Side-chain replacements in a nanobody against a DUF6538 domain

The starting design is a 123-residue nanobody (VHH) that lays its three CDR loops and part of its framework against a mostly helical surface of the target, a DUF6538 domain-containing protein from Paracoccaceae.

Starting design: QVQLQESGGGLVQAGSSLRLACAATGSTSGIKFMGWYRQAPGKQRGMVAIISNGGVPYYADSVKGRFTISRDNAKNTVYLQMNSLKPEDTATYYCHALLVLSDSGDGDVYEYWGQGTQVTVSS

Target: MKPILRGTTYHLRKRVPQRYRPVEPRDTVWISLHTDSEKVAKAKAPAAWSELVEAWEAKLFGKEADAEQFFEAAK

The predicted pose of the binder on its target:
């Protein structure tokens, strides 16, 4: 992953994976790495991306985990 | 490539317990979540429980308090302890792995599925 200097801090620019489109309305996200050092940014980047994917997966679980149960109740 | 192998399904009476296991083999270093989905006949496949590589579990409301997911990172294996089983838990249970690959790609997200194991709970 290649950090991009944006103003005074490095960021990741990532396209949103198709799996997470139900819970992420943006097509592309910018993740601040909170540093002006490229070396520090490169070290932080994998963890920052993994944390976002983990947050998306948890949100998707909350949205979809009991959807079948609600469908059955409505019948 | 990741291969997922489920085990532990079967036919039991209501109120009984079962323990499912799912062993991951292959290129497992990118796994961020493993978990279980289930599908009963005539229904869509639904999320049951997932666990992060850090050990944080998530449960569907329909199984909270009865099911416990756990992970053995040394074996790349997740377990689903299913207690107080009900006829409504009858389904094919599928193991699922979510991977984030951060090598030469753009941190692509991949999913892998097991073949499924049948759980049947009779009255």
């Amino acid at each position: 992953m290649k950090p991009i200097l944006r103003g005074t801090t490095y960021h990741l620019r990532k396209r949103v994976p198709q799996r997470y489109r139900p819970v992420e309305p943006r097509d592309t996200v910018w993740i601040s790495l909170h540093t002006d050092s490229e070396k520090v940014a490169k070290a932080k980047a994998p963890a920052a991306w993994s944390e976002l994917v983990e947050a998306w997966e948890a949100k998707l679980f909350g949205k979809e985990a009991d959807a079948e149960q609600f469908f059955e109740a409505a019948k | 490539q990741v291969q997922l192998q489920e085990s532990g399904g079967g036919l039991v009476q209501a109120g009984s317990s079962l323990r499912l296991a799912c062993a991951a083999t292959g290129s497992t270093s990118g796994i961020k979540f493993m978990g279980w989905y289930r599908q009963a006949p005539g229904k869509q496949r639904g999320m049951v429980a997932i666990i992060s590589n850090g050990g944080v579990p998530y449960y569907a409301d329909s199984v909270k308090g009865r099911f416990t997911i756990s992970r053995d990172n040394a074996k790349n294996t997740v377990y689903l302890q299913m207690n107080s089983l009900k006829p409504e838990d009858t389904a094919t249970y599928y193991c699922h792995a979510l991977l984030v690959l951060s090598d030469s790609g753009d941190g692509d997200v991949y999913e892998y599925w097991g073949q499924g194991t049948q759980v049947t709970v009779s009255s």

Every structure and every verdict on binding here comes from computation, not measurement. Numbering is sequential along each chain and follows no antibody scheme.

In CDR1, F33 rests on target E54 and E57. CDR2 and framework M47 gather around target F61, while CDR3 reaches target K14, P17, R19 and V53. Framework Y37 also hydrogen-bonds to target R19. Each mutant is made from, and compared with, the best design so far.

1. Binder I50 rests on target F61, and binder L98 on target R19 and E57. Is I50L with L98F a good or bad idea for binding? A bad one: predicted binding drops sharply, and no reliable pose emerges. These sites may be sensitive to shape, though either replacement could be responsible.

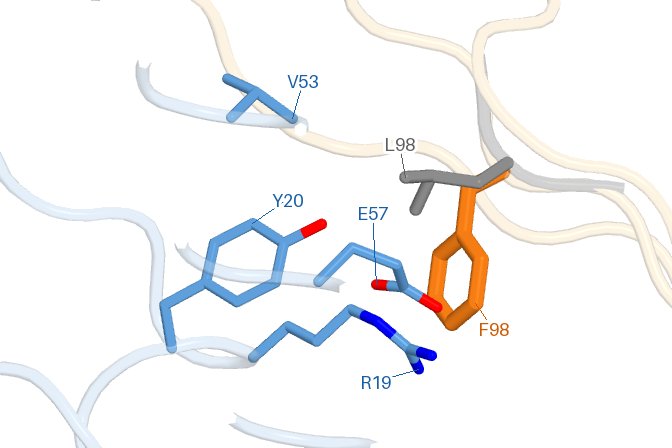
L98F overlaid on the earlier pose, with the old side chain gray, the new one orange, and target R19, Y20, V53 and E57 blue. These views use one predicted model apiece and draw its polar contacts as dashes; the text goes by what most predictions agree on, which may be fewer bonds.

2. Binder F33 lies against target E54 and E57, while binder S52 grazes E54. What is the expected effect of F33I with S52G? Binding is expected to diminish greatly. The mutant cannot be placed with confidence, perhaps because isoleucine lacks the ring's broad face.

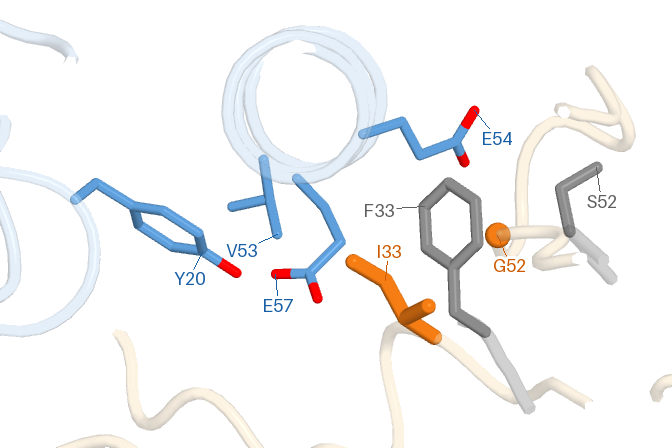
F33I and S52G beside target Y20, V53, E54 and E57.

3. Binder E111 forms a salt bridge with target R19, and binder F33 covers target E54 and E57. What happens to affinity with F33N and E111Q? Predicted affinity falls, and the pose is uncertain. Losing the ring, the charge pair or both could account for it.

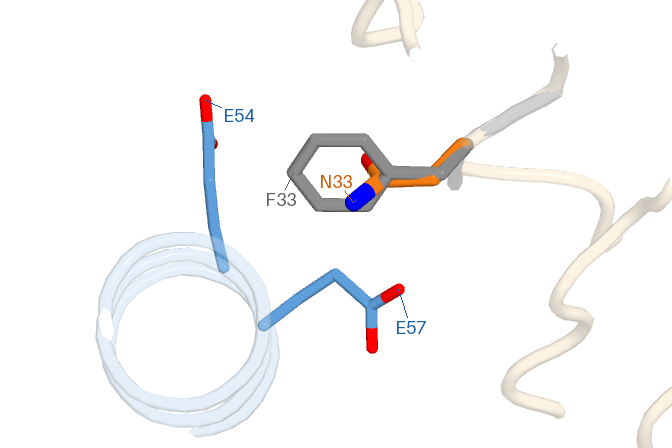
F33N overlaid on the earlier pose, near target E54 and E57.

4. Binder F33 and L98 both lean on target E57. Which way does affinity move with F33S and L98M? Steeply downward in the prediction, with no dependable pose. Serine may cover too little of the helix, or flexible methionine may fit less snugly than leucine.

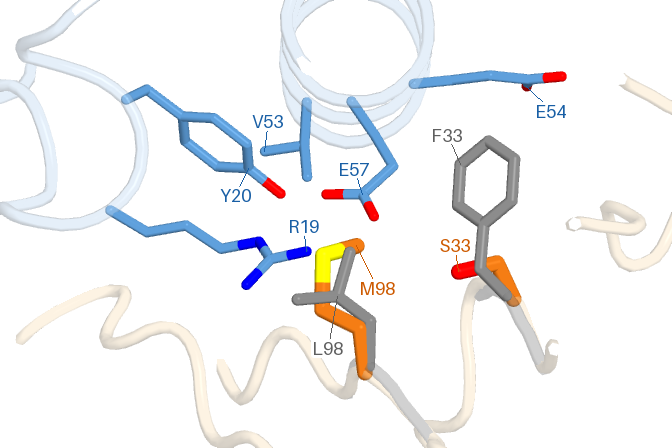
L98M and F33S overlaid on the earlier pose, near target R19, Y20, V53, E54 and E57.

5. Y58 in CDR2 touches target A58 and F61, and D106 in CDR3 has a backbone hydrogen bond to target K14. Is complex formation favored or disfavored by Y58R with D106E? It is predicted to be favored, and this mutant displaces the starting design. Both new residues keep the old contacts, which leaves the gain unexplained.

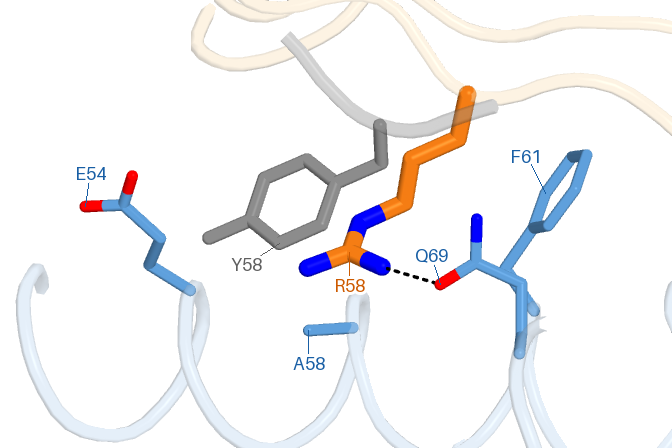
Y58R among target E54, A58, F61 and Q69.

6. In CDR3, L101 only brushes target M1, and G107 skims target K14 and W49. Is L101T with G107L a good move for binding? Yes, predicted affinity rises, and both are kept. L107 nestles against target M1, L12, A45 and W49, with a backbone hydrogen bond to K14, while T101 hardly meets W49. Binder D108 gains a backbone hydrogen bond to target W49, although binder L98 and V109 loosen from target R19 and Y20, respectively. Leucine plausibly fills a hydrophobic patch, but its effect is not isolated.

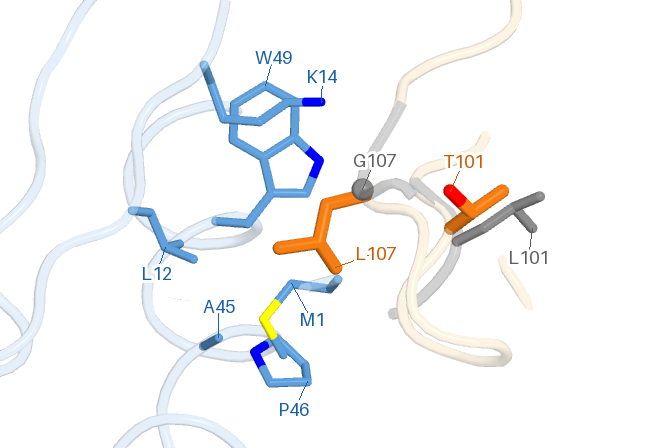
G107L and L101T with target M1, L12, K14, A45, P46 and W49.

7. Binder L98 now sits loosely by target R19, Y20, V53 and E57, and binder E111 still pairs with R19. What should L98W with E111Y do to binding? It is expected to weaken it severely. No trustworthy pose results; the large rings may crowd target R19, and tyrosine cannot supply the lost charge.

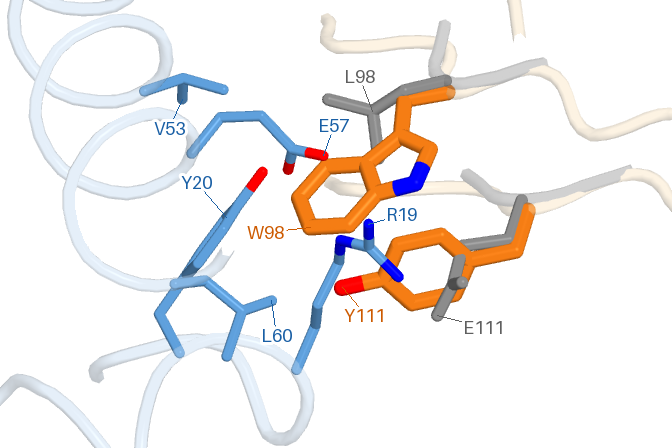
E111Y and L98W overlaid on the earlier pose, near target R19, Y20, V53, E57 and L60.

8. Binder K32 hydrogen-bonds to target S50 and forms a salt bridge with E54, while binder V100 meets target V53. What becomes of affinity with K32T and V100P? Computed affinity plunges, and the placement is unresolved. Threonine lacks lysine's reach and charge, and proline may distort CDR3.

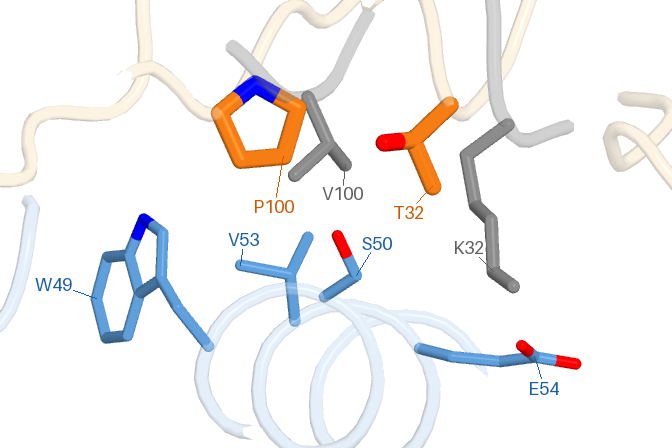
V100P and K32T beside target W49, S50, V53 and E54.

9. Binder F33 spans target E54 and E57, and binder Y59 grazes target F61. In which direction do F33S and Y59D move affinity? Far downward, as modelled. The nanobody sits differently, with S33 touching and hydrogen-bonding to target R19 and D59 finding no steady partner. The ring may help hold the original orientation.

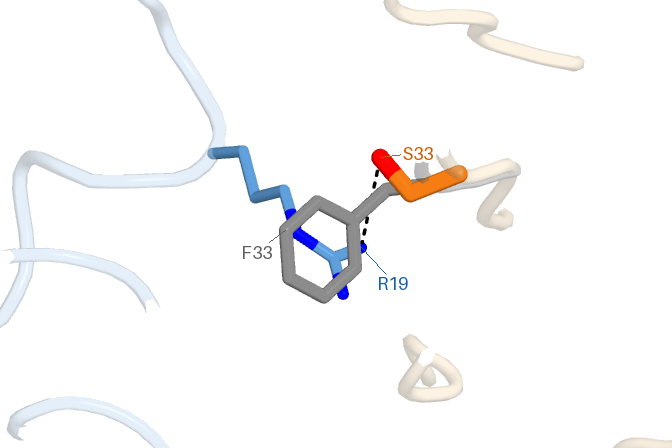
F33S near target R19, with the earlier binder overlaid on the mutant's pose.

10. Binder L98 makes only light contacts around target R19, and binder G105 shares a backbone-to-backbone hydrogen bond with target M1. Do L98P and G105D favor or disfavor the complex? They are predicted to disfavor it strongly. In an altered pose, D105 forms a salt bridge with target K14 and P98 just reaches R19. Adding proline and removing glycine both restrict the backbone, which may reshape CDR3.

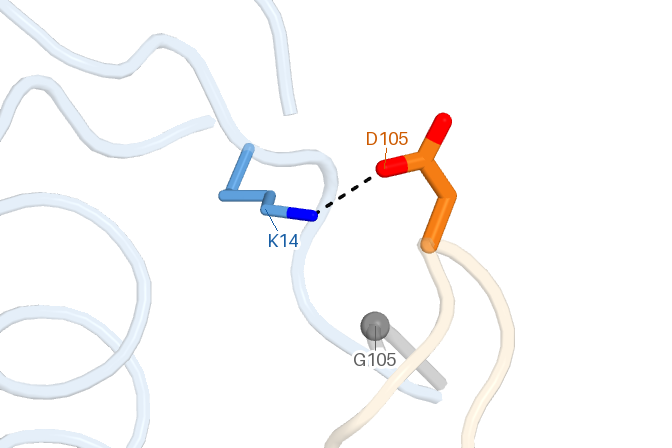
G105D near target K14, with the earlier binder overlaid on the mutant's pose.

11. Binder V109 sits against target P17 and V53, and binder G105 bonds to the backbone of target M1. Is G105V with V109W a good or bad idea? Bad, with a large predicted loss of binding and no convincing pose. The loop may lack room for the extra bulk.

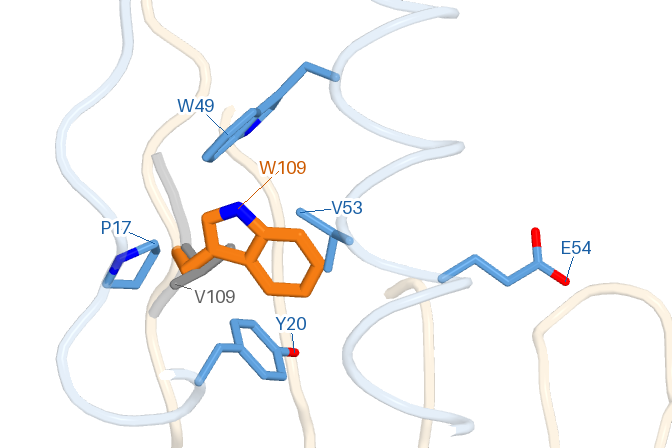
V109W overlaid on the earlier pose, near target P17, Y20, W49, V53 and E54.

12. Binder R58 lies along target A58 and F61, and binder L107 fills the patch around target W49. What effect is expected from R58A with L107N? Much weaker predicted binding. The alanine retains only target F61, and N107 has no lasting contact. Binder G105 and D108 lose their backbone hydrogen bonds, and new contacts, including a salt bridge from D108 to target K14, do not compensate. Polar asparagine probably suits the greasy patch poorly.

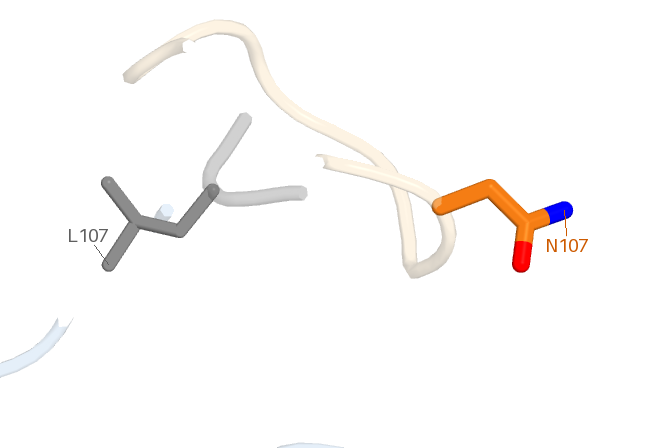
L107N, with the earlier binder overlaid on the mutant's pose.

13. Binder H96 lightly touches target R19, the salt-bridge partner of binder E111. What happens to affinity with H96T and E111D? Modelled affinity falls a long way, leaving no clear pose. Aspartate keeps the charge but may be too short, though the loss of histidine could also matter.

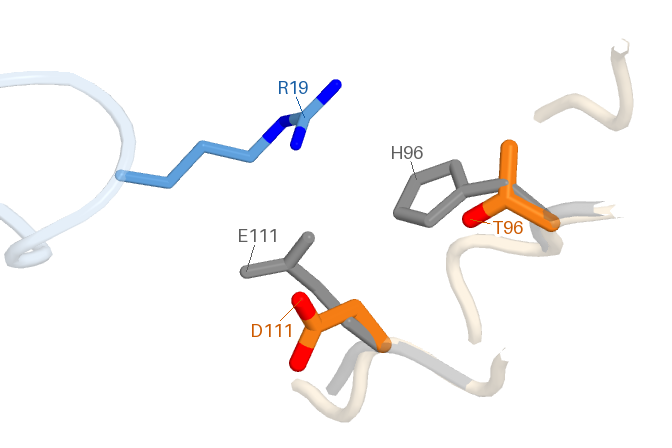
E111D and H96T overlaid on the earlier pose, near target R19.

14. Binder T101 skims target W49, and binder E111 lies against target R19. Where does affinity go with T101S and E111I? Sharply down, according to the prediction. No pose is dependable, but a likely cause is that isoleucine cannot pair with the arginine's charge.

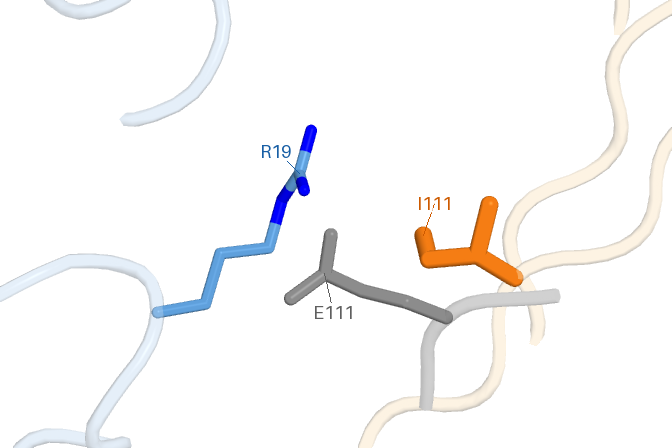
E111I beside target R19.

15. Binder F33 covers target E54 and E57, and binder V109 contacts target P17 and V53. Is association helped or hindered by F33R with V109A? It is predicted to be greatly hindered. R33 forms a salt bridge with target E57 but leaves E54, and A109 makes only glancing contacts. Among other shifts, binder Y37 trades target R19 for E64. A new charge pair apparently cannot offset the lost packing.

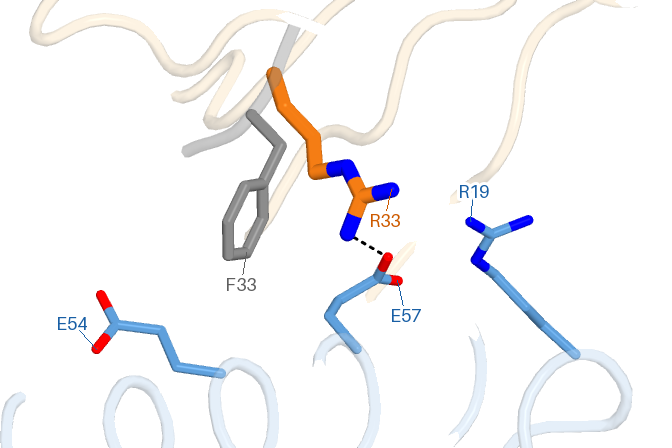
F33R with target R19, E54 and E57.

16. In CDR2, neither S52 nor N53 touches the target consistently. What is the expected effect of S52N with N53D? They are expected to enhance binding, and both are carried forward. N52 hydrogen-bonds to target E54, which may outweigh the repulsion from placing D53 near that same glutamate.

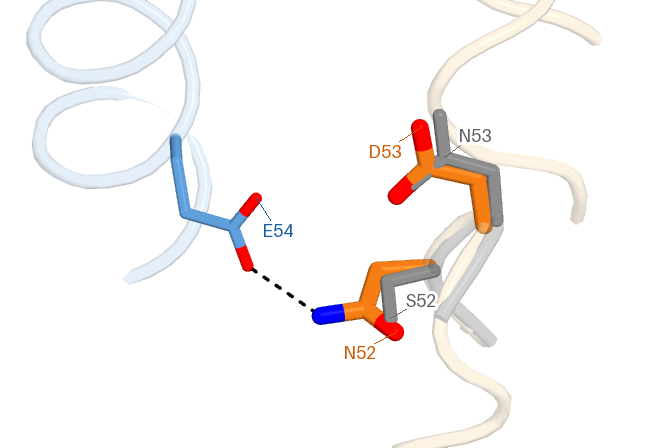
S52N and N53D beside target E54.

17. Binder F33 rests on target E54 and E57, and binder L107 on target M1, L12, A45, P46 and W49. How does affinity respond to F33Y with L107G? Predicted affinity drops heavily. Y33 preserves the ring's contacts, whereas G107 offers only a backbone hydrogen bond to target W49, and binder G105 and D108 lose theirs. Emptying the hydrophobic patch seems the likelier cause.

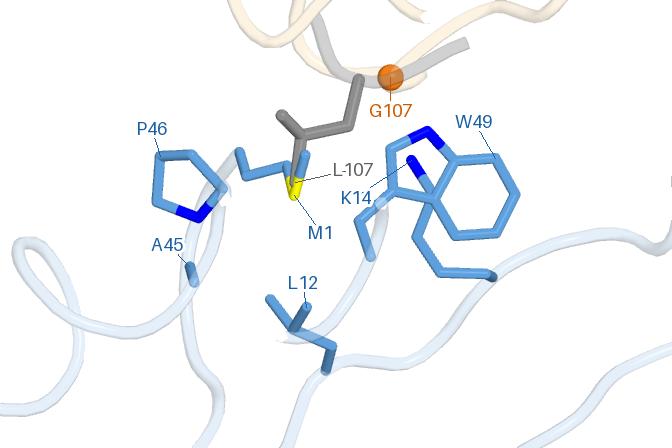
L107G with target M1, L12, K14, A45, P46 and W49.

18. Binder Y59 brushes target F61, and binder V100 leans on target S50 and V53. Which way do Y59L and V100T shift affinity? Upward in the prediction, so both stay. L59 remains peripheral, while T100 keeps target V53 and adds a backbone hydrogen bond to W49. Binder L98 and V109 regain target R19 and Y20, though G105 loses its bond to target M1 and V109 eases off target W49. CDR3 may be settling into a better fit.

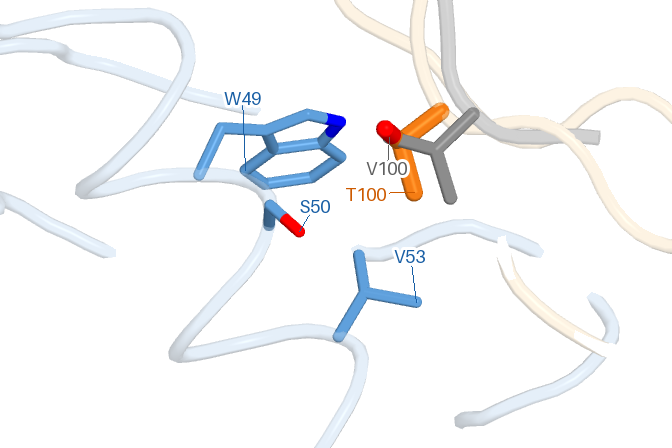
V100T beside target W49, S50 and V53.

This last mutant is the best overall and is predicted to bind far better than the starting design. It carries S52N, N53D, Y58R, Y59L, V100T, L101T, D106E and G107L.

Final design: QVQLQESGGGLVQAGSSLRLACAATGSTSGIKFMGWYRQAPGKQRGMVAIINDGGVPRLADSVKGRFTISRDNAKNTVYLQMNSLKPEDTATYYCHALLTTSDSGELDVYEYWGQGTQVTVSS

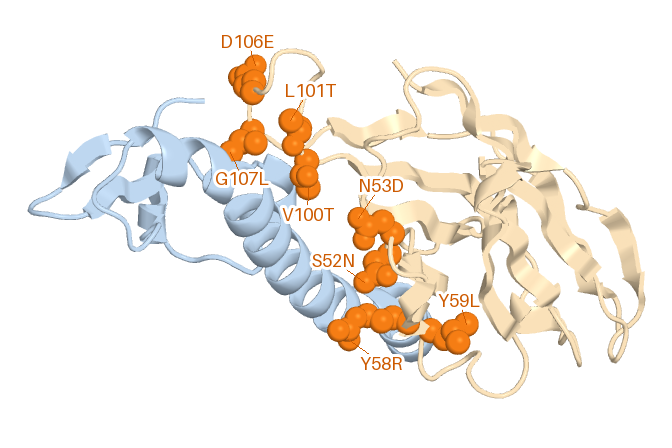
The final complex, with the target pale blue, the binder pale orange, and side chains that differ from the start as orange spheres.

Because replacements come in pairs, the preferences of single positions are inferences. The predictions favor a hydrophobic side chain such as leucine at binder 107, for the patch around target M1, A45 and W49. They also favor phenylalanine at 33 across target E54 and E57, and glutamate at 111 opposite target R19. Binder K32 and N52 give target E54 polar partners, while binder M47, I50 and R58 surround target F61. In CDR3, moderately sized L98, T100 and V109 suit the surface around target P17, R19 and V53.

The predictions argue against removing the ring at binder 33, shortening or neutralizing E111, putting glycine or asparagine at 107, and introducing prolines or large rings at the CDR3 sites tested. A new salt bridge is not enough in mutants that also give up the established packing or pose.